# Design review: a minibinder against ribosomal protein L23

The target is L23 from Buchnera aphidicola, a protein of the 50S ribosomal subunit. Its site combines helix residues, including phenylalanine and several leucines and isoleucines, with a largely nonpolar stretch of strand and adjoining loops. The binder is a helical miniprotein of 79 residues.

Target sequence: MINQDYLFDILLAPKVSEKSSFCLKESNTIIFKVKRDTNKLIIKHAIQNLLKVEVLSINTLLVKGKKKIKNHKVIKKNNWKKAYITLKKGHNLDSISNIDSV

Starting binder: SETAEELERMKEAVRQGRRRALMRHFREAYRLIRDMGLSEAERREYRRLAMKIMIIAGMRMGPGVMAEARAEAAAVEHQ

In silico complex, binder last:
Amino acid sequence: MINQDYLFDILLAPKVSEKSSFCLKESNTIIFKVKRDTNKLIIKHAIQNLLKVEVLSINTLLVKGKKKIKNHKVIKKNNWKKAYITLKKGHNLDSISNIDSV
Amino acid sequence: SETAEELERMKEAVRQGRRRALMRHFREAYRLIRDMGLSEAERREYRRLAMKIMIIAGMRMGPGVMAEARAEAAAVEHQ
């Protein structure tokens, strides 16, 4: 690896929404916004390294950036990739989000 | 260690919802990781922990936290 901070390069942001909360509870799945040109194997490695968990499967979806009007200009947000990352059962997803566990 | 103490300050800033303090401590933590005589294994682990804290912060304070953290990390690495 050329960049020591590859995790920041790949994992862009956790997706926090009612849908992401539902996925966590129903299927042991976390959702991340990831770099467009990454793939499932790279995402798997990054998550397993970051959270010290075993990843069961990853599903990705390309999301088209939305258009916004700002100061009478149309601004199109960049396309991004959404990753649904299913963890092996037995991992405590609440501990992943618990600041005291770090 | 001084680096571990800075990570604890990051965690406390997250608990309090203090975004500016969080970013200040994050930048300082990255500077310490760069400048202290840490082994590569220690650097890797501290970077991992700092990123985990920032992901939790992104969940609690909004996704812009992660973009700002990425910019701060890049700035420190290029100094």

Every structure and change in binding described here is a computational prediction, not a measurement. Each variant is built on, and compared with, the working design, meaning the highest-ranked sequence up to that point.

## Met51Phe/Arg70Leu

Binder Met51, in helix 3, lies against target Leu7, Phe8, Leu11 and Leu50. Arg70, in helix 4, rests on target Phe8 and Leu12 and hydrogen-bonds to their backbone.

The variant ranks far lower and yields no reliable bound structure. Leucine cannot make arginine's side-chain hydrogen bonds, and a rigid ring may fit poorly in methionine's place, but either swap could be responsible.

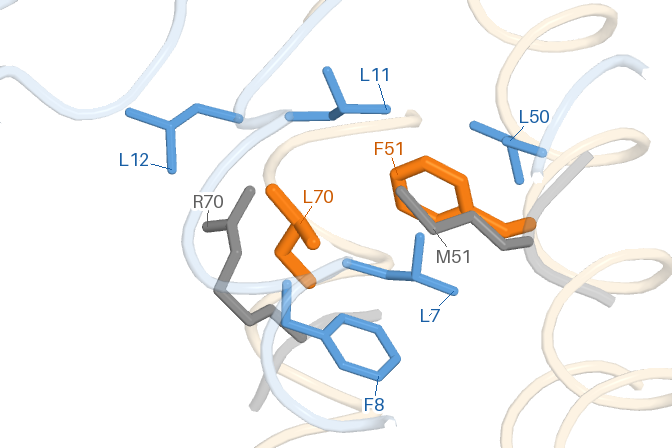
Met51Phe/Arg70Leu beside target Leu7, Phe8, Leu11, Leu12 and Leu50, with old side chains in gray, new ones in orange and target residues in blue. These views use one predicted model apiece and draw its polar contacts as dashes; the description keeps to bonds found in a majority of the models.

## Arg60Met/Arg70Tyr

Binder Arg60, in helix 3, only grazes target Ile99, while Arg70 holds the backbone of target Phe8 and Leu12.

This pair also ranks far lower, with no trustworthy placement of the binder. The loss of Arg70 is common to both variants and is the natural suspect, though neither isolates it.

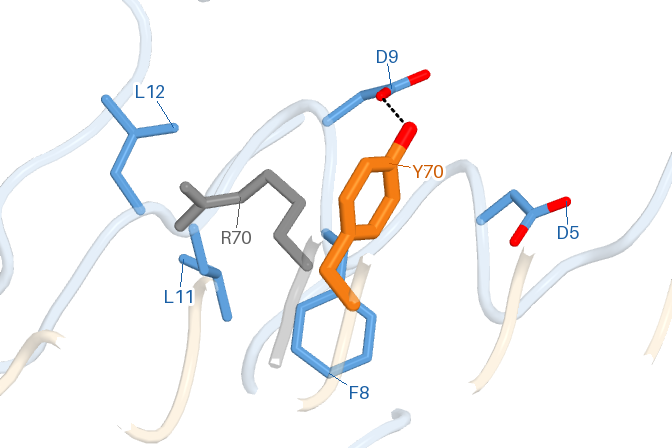
Arg70Tyr with target Asp5, Phe8, Asp9, Leu11 and Leu12.

## Glu5Arg/Met59Phe

Binder Glu5, in helix 1, has no consistent contact with the target. Met59, in helix 3, touches target Pro14 and Val16.

The variant ranks higher and becomes the working design. Arg5 makes no consistent contact either, but Phe59 packs against target Pro14, Ile30, Phe32 and Ile96. Binder Arg44 and Met51 gain contact with target Gln4, while Met51 leaves Leu7 and Leu11. The ring plausibly fills a hydrophobic pocket that methionine only borders, although a contribution from Arg5 cannot be excluded.

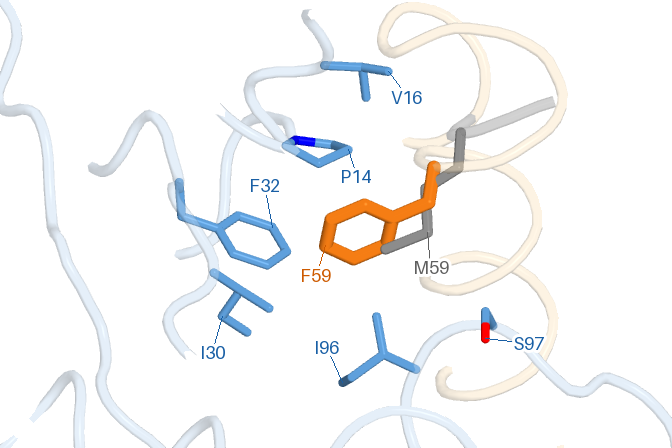
Met59Phe among target Pro14, Val16, Ile30, Phe32, Ile96 and Ser97.

## Phe59Ile

This swap replaces only the binder ring that sits among target Pro14, Ile30, Phe32 and Ile96.

The ranking falls far lower. Ile59 touches just Pro14 and Val16, as methionine did. Hydrophobicity alone appears insufficient: a short, β-branched side chain probably cannot reach the rest of the pocket.

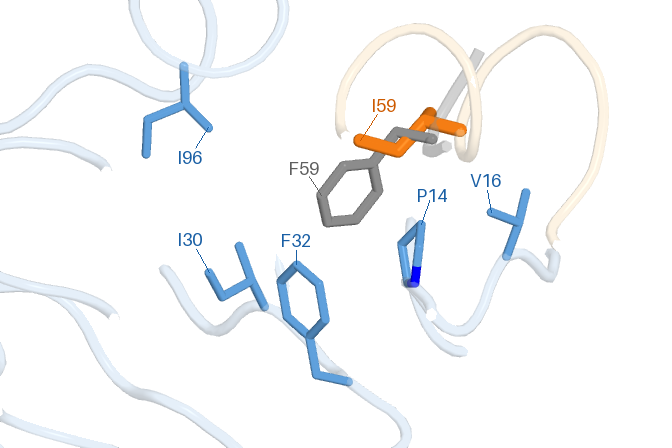
Phe59Ile with target Pro14, Val16, Ile30, Phe32 and Ile96.

## Phe59Leu/Arg60Phe

Binder Phe59 occupies the pocket, and its neighbor Arg60 brushes target Ser97 and Ile99.

Together the swaps rank lower. Leu59 keeps target Pro14 and Ile30 but misses Phe32 and Ile96. Phe60 finds target Leu93, Asp94 and Ser95, while binder Lys11 loses its hydrogen bond to target Val102. The new packing may not compensate for a partly filled pocket and a looser helix 1.

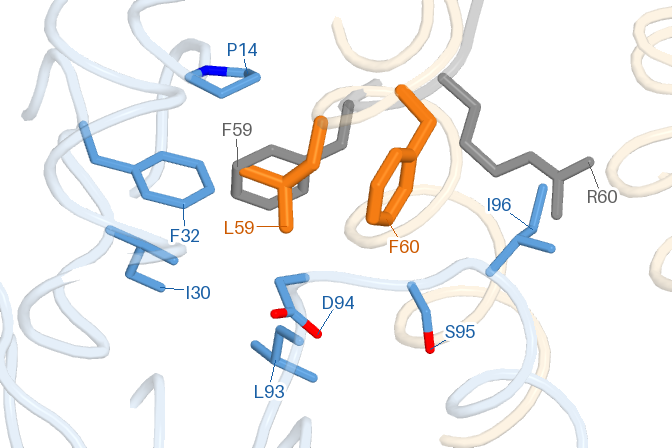
Phe59Leu/Arg60Phe with target Pro14, Ile30, Phe32 and Leu93 through Ile96.

## Arg44Asn/Arg70Ser

Binder Arg44, in helix 3, leans on target Gln4 and shares a backbone hydrogen bond with it. Arg70 now spans target Phe8, Asp9 and Leu12, hydrogen-bonding to the backbone of Leu11 and Leu12.

The result ranks far lower. Asn44 still touches Gln4, Ser70 touches only Phe8, and both lose their hydrogen bonds. Serine is probably too short to reach the target backbone, though the two effects cannot be separated.

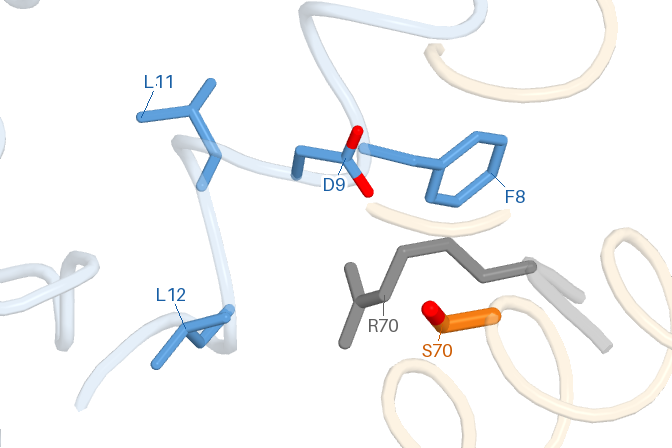
Arg70Ser facing target Phe8, Asp9, Leu11 and Leu12.

## Met51Arg/Pro63Arg

In the working design, binder Met51 contacts target Gln4, Asp5, Phe8 and Leu50. Pro63, in helix 4, skims target Leu12, Ala13 and Pro14.

The variant ranks lower. Arg51 retains methionine's neighbors and adds a salt bridge to Asp5, while Arg63 finds no stable partner. Binder Arg44 loses its hydrogen bond to Gln4, and Arg70 its packing on Leu12. A charge beside Phe8 and Leu50 may cost more than the salt bridge returns, or removing proline may disturb helix 4.

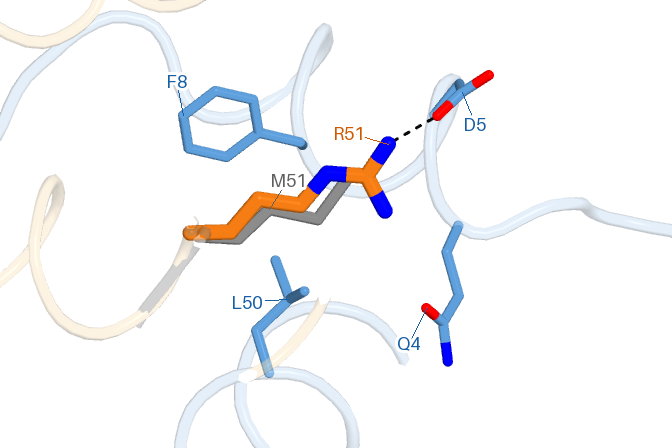
Met51Arg with target Gln4, Asp5, Phe8 and Leu50.

## Lys11Leu/Phe59Tyr

Binder Lys11, in helix 1, lies along target Ile99 and Val102 and hydrogen-bonds to the Val102 backbone. Phe59 is in its nonpolar pocket.

These swaps rank far lower. Leu11 keeps only Ile99, and binder Arg15 loses its salt bridge to target Asp100. Tyr59 contacts target Pro14, Val16, Phe32 and Leu93, giving up Ile30 and Ile96. The pocket may disfavor a hydroxyl, but the weakened grip of helix 1 is an equally reasonable explanation.

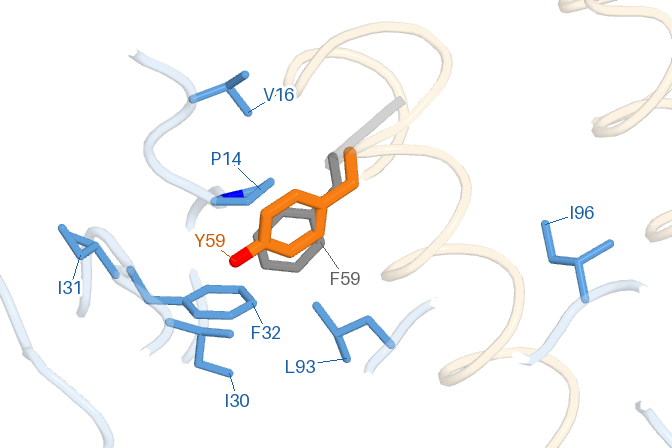
Phe59Tyr with target Pro14, Val16, Ile30, Ile31, Phe32, Leu93 and Ile96.

## Tyr30Arg/Leu49Tyr

Binder Tyr30, in helix 2, makes only glancing contact with target Asp5. Leu49, in helix 3, rests on target Val102.

The combination ranks far lower. Arg30 forms a salt bridge with target Asp9 and hydrogen bonds to the Phe8 and Leu11 backbone, and Tyr49 stays on Val102. However, the binder shifts, and Arg44 loses target Gln4. The attractive new bonds may come at the expense of the overall fit, though either swap could drive the movement.

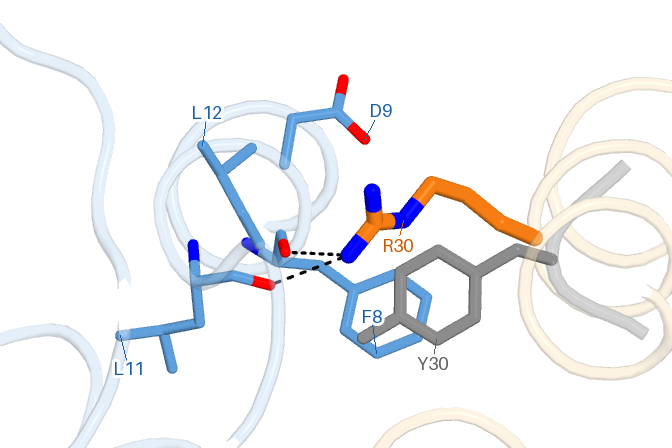
Tyr30Arg with target Phe8, Asp9, Leu11 and Leu12, the old binder superimposed on the new pose.

## Lys52Ala

Binder Lys52, in helix 3, sits against target Leu51 and Val102.

With alanine the design ranks higher, and the swap joins Glu5Arg/Met59Phe in the working design. Ala52 touches target Leu50, Leu51 and Val102 only lightly. Binder Ile55 gains target Phe32, and Ile56 picks up Val102 as Ile53 releases it. Removing a long, charged side chain from nonpolar surroundings probably lets the neighboring isoleucines settle better.

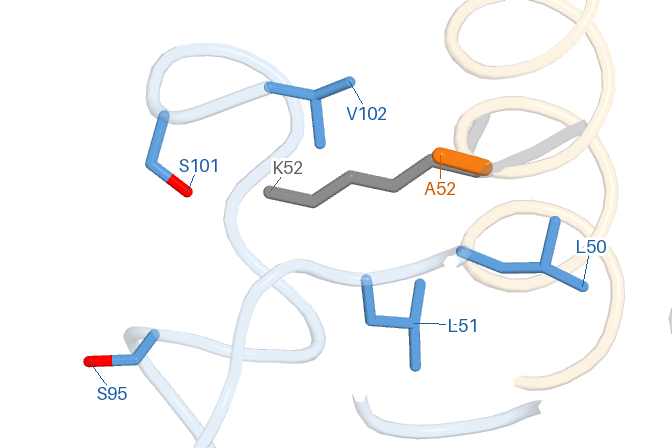
Lys52Ala with target Leu50, Leu51, Ser95, Ser101 and Val102.

## Ala69Ile

Binder Ala69, in helix 4, is at the very edge of contact with target Phe8.

Isoleucine here ranks lower. It gains no lasting contact, while binder Met66 loses target Leu11, and Arg70 loses both its packing and its hydrogen bond with Leu12. The branched side chain may nudge helix 4 out of position.

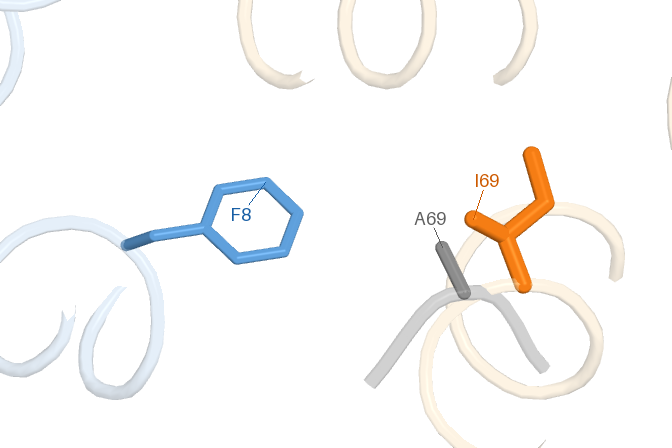
Ala69Ile beside target Phe8.

## Arg70Tyr

Binder Arg70 packs on target Phe8, Asp9 and Leu12 and hydrogen-bonds to the backbone of Phe8, Leu11 and Leu12.

On its own, this swap ranks far lower. Tyr70 touches Leu11 and Leu12 without those bonds, the binder moves, and helix 1 loses its polar links to target Asp100 and Val102. Arginine's long reach and ability to donate to several carbonyls likely anchor the pose, consistent with the earlier leucine, tyrosine and serine variants.

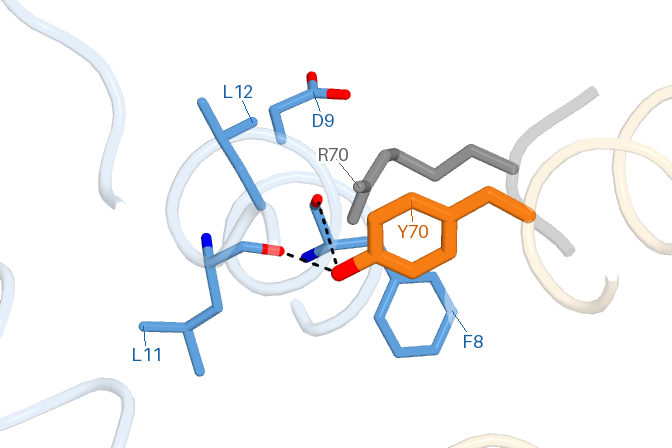
Arg70Tyr with target Phe8, Asp9, Leu11 and Leu12.

## Arg48Lys/Pro63Glu

Binder Arg48, in helix 3, hydrogen-bonds to the backbone of target Leu50 and packs on Leu50 and Lys52, despite sharing that lysine's positive charge. Pro63 grazes target Ala13 and Pro14.

The pair ranks far lower. Lys48 loses the hydrogen bond and merely skims target Gln4, Asn49 and Leu50, while Glu63 gains a salt bridge to target Lys15. Arginine's geometry may matter more than its charge, though losing proline could also contribute.

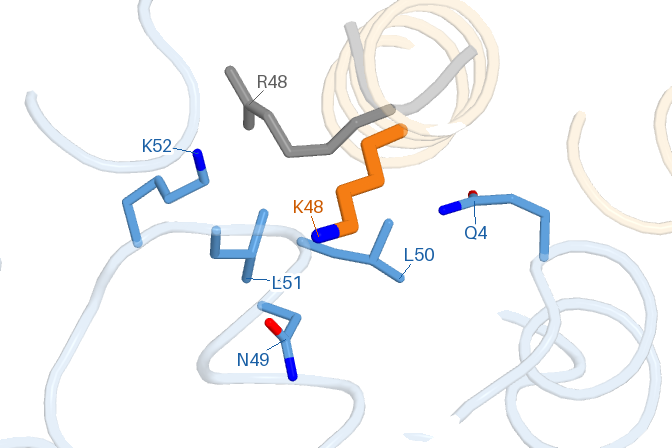
Arg48Lys with target Gln4, Asn49, Leu50, Leu51 and Lys52.

## Lys11Trp/Arg48Trp

Binder Lys11 and Arg48 hydrogen-bond to the target backbone at Val102 and Leu50, respectively.

The double swap ranks far lower. The binder adopts a different pose, with Trp11 on target Phe8, Leu11, Ala13 and Pro14, and Trp48 on Ile30, Leu87 and Leu93. Replacing both polar anchors with bulky rings presumably undermines the original orientation.

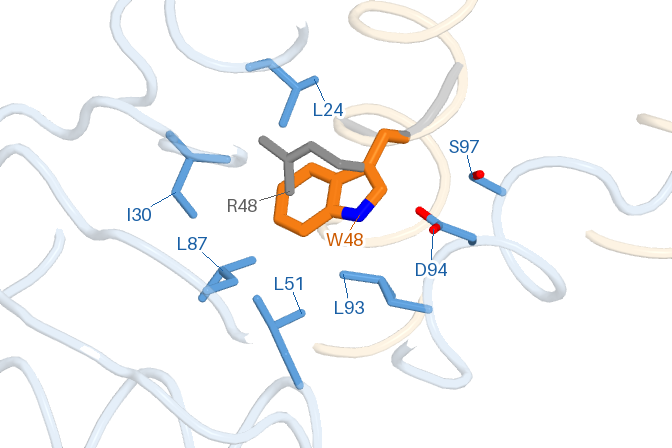
Arg48Trp with target Leu24, Ile30, Leu51, Leu87, Leu93, Asp94 and Ser97, the old binder superimposed on the new pose.

## Ile55Phe/Arg60Ser

Binder Ile55, in helix 3, nestles among target Phe8, Phe32, Leu50 and Leu51. Arg60 is marginally in contact with target Ser97 and Ile99.

This variant ranks far lower. Phe55 leaves Phe8 and extends to target Leu11, Ile30 and Ile47, while Ser60 has no regular contact. The pose shifts, breaking helix 1's bonds to target Asp100 and Val102. The ring may be too large to fit without moving the binder, but its effect is not isolated.

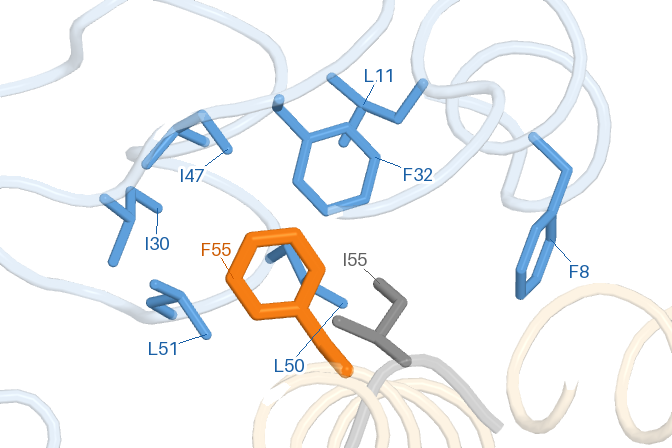
Ile55Phe among target Phe8, Leu11, Ile30, Phe32, Ile47, Leu50 and Leu51.

## Ile55Pro

The swap changes only binder Ile55, between target Phe8, Phe32, Leu50 and Leu51.

Proline ranks far lower and leaves no dependable bound structure. It has less nonpolar surface and no backbone NH, so it probably both weakens the packing and distorts helix 3.

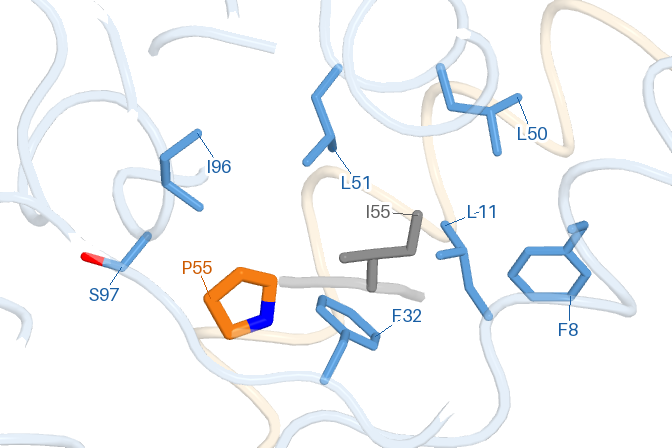
Ile55Pro with target Phe8, Leu11, Phe32, Leu50, Leu51, Ile96 and Ser97, the variant superimposed on the earlier design's pose.

## The resulting design

The best design overall carries Glu5Arg/Lys52Ala/Met59Phe. It ranks far higher than the starting binder, and its interface is predicted with confidence.

Final binder: SETARELERMKEAVRQGRRRALMRHFREAYRLIRDMGLSEAERREYRRLAMAIMIIAGFRMGPGVMAEARAEAAAVEHQ

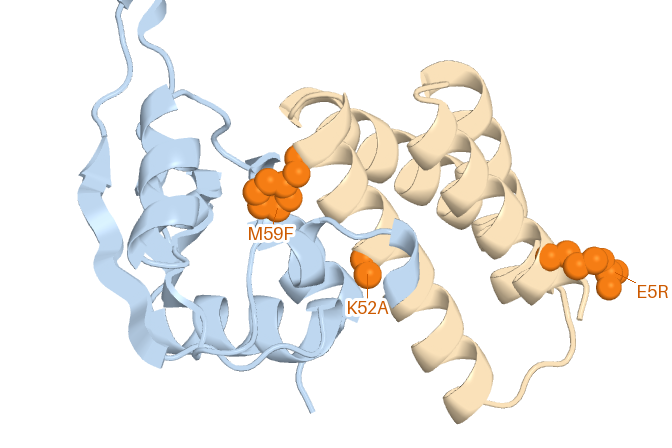
The whole final complex, with the target in pale blue, the binder in pale orange and side chains that differ from the start as orange spheres.

## What this target wants from a binder

The predictions favor a nonpolar core on an intact helix 3. Phenylalanine is the best residue tried at binder position 59, facing target Pro14, Ile30, Phe32 and Ile96. Ile55 and Met51 cover target Phe8 and Leu50, supported by Met66 on Phe8, Leu11 and Phe32. Alanine is preferred to lysine at binder position 52, and to isoleucine at 69.

Around that core, the predictions favor long side chains that hydrogen-bond to the target backbone: Arg70 at target Phe8, Leu11 and Leu12, Arg48 at Leu50, and Lys11 at Val102. Only Arg70 is tested alone, so its case is the strongest. Binder Val14, Arg15, Ile53 and Ile56 gather around target Ile99, with Arg15 also pairing with Asp100.

The clearest swaps to avoid are isoleucine at 59, proline at 55 and replacement of Arg70. Paired variants also caution against changing Pro63 or adding bulk at 55. An extra salt bridge or ring contact is no assurance of better predicted binding when the existing anchors loosen.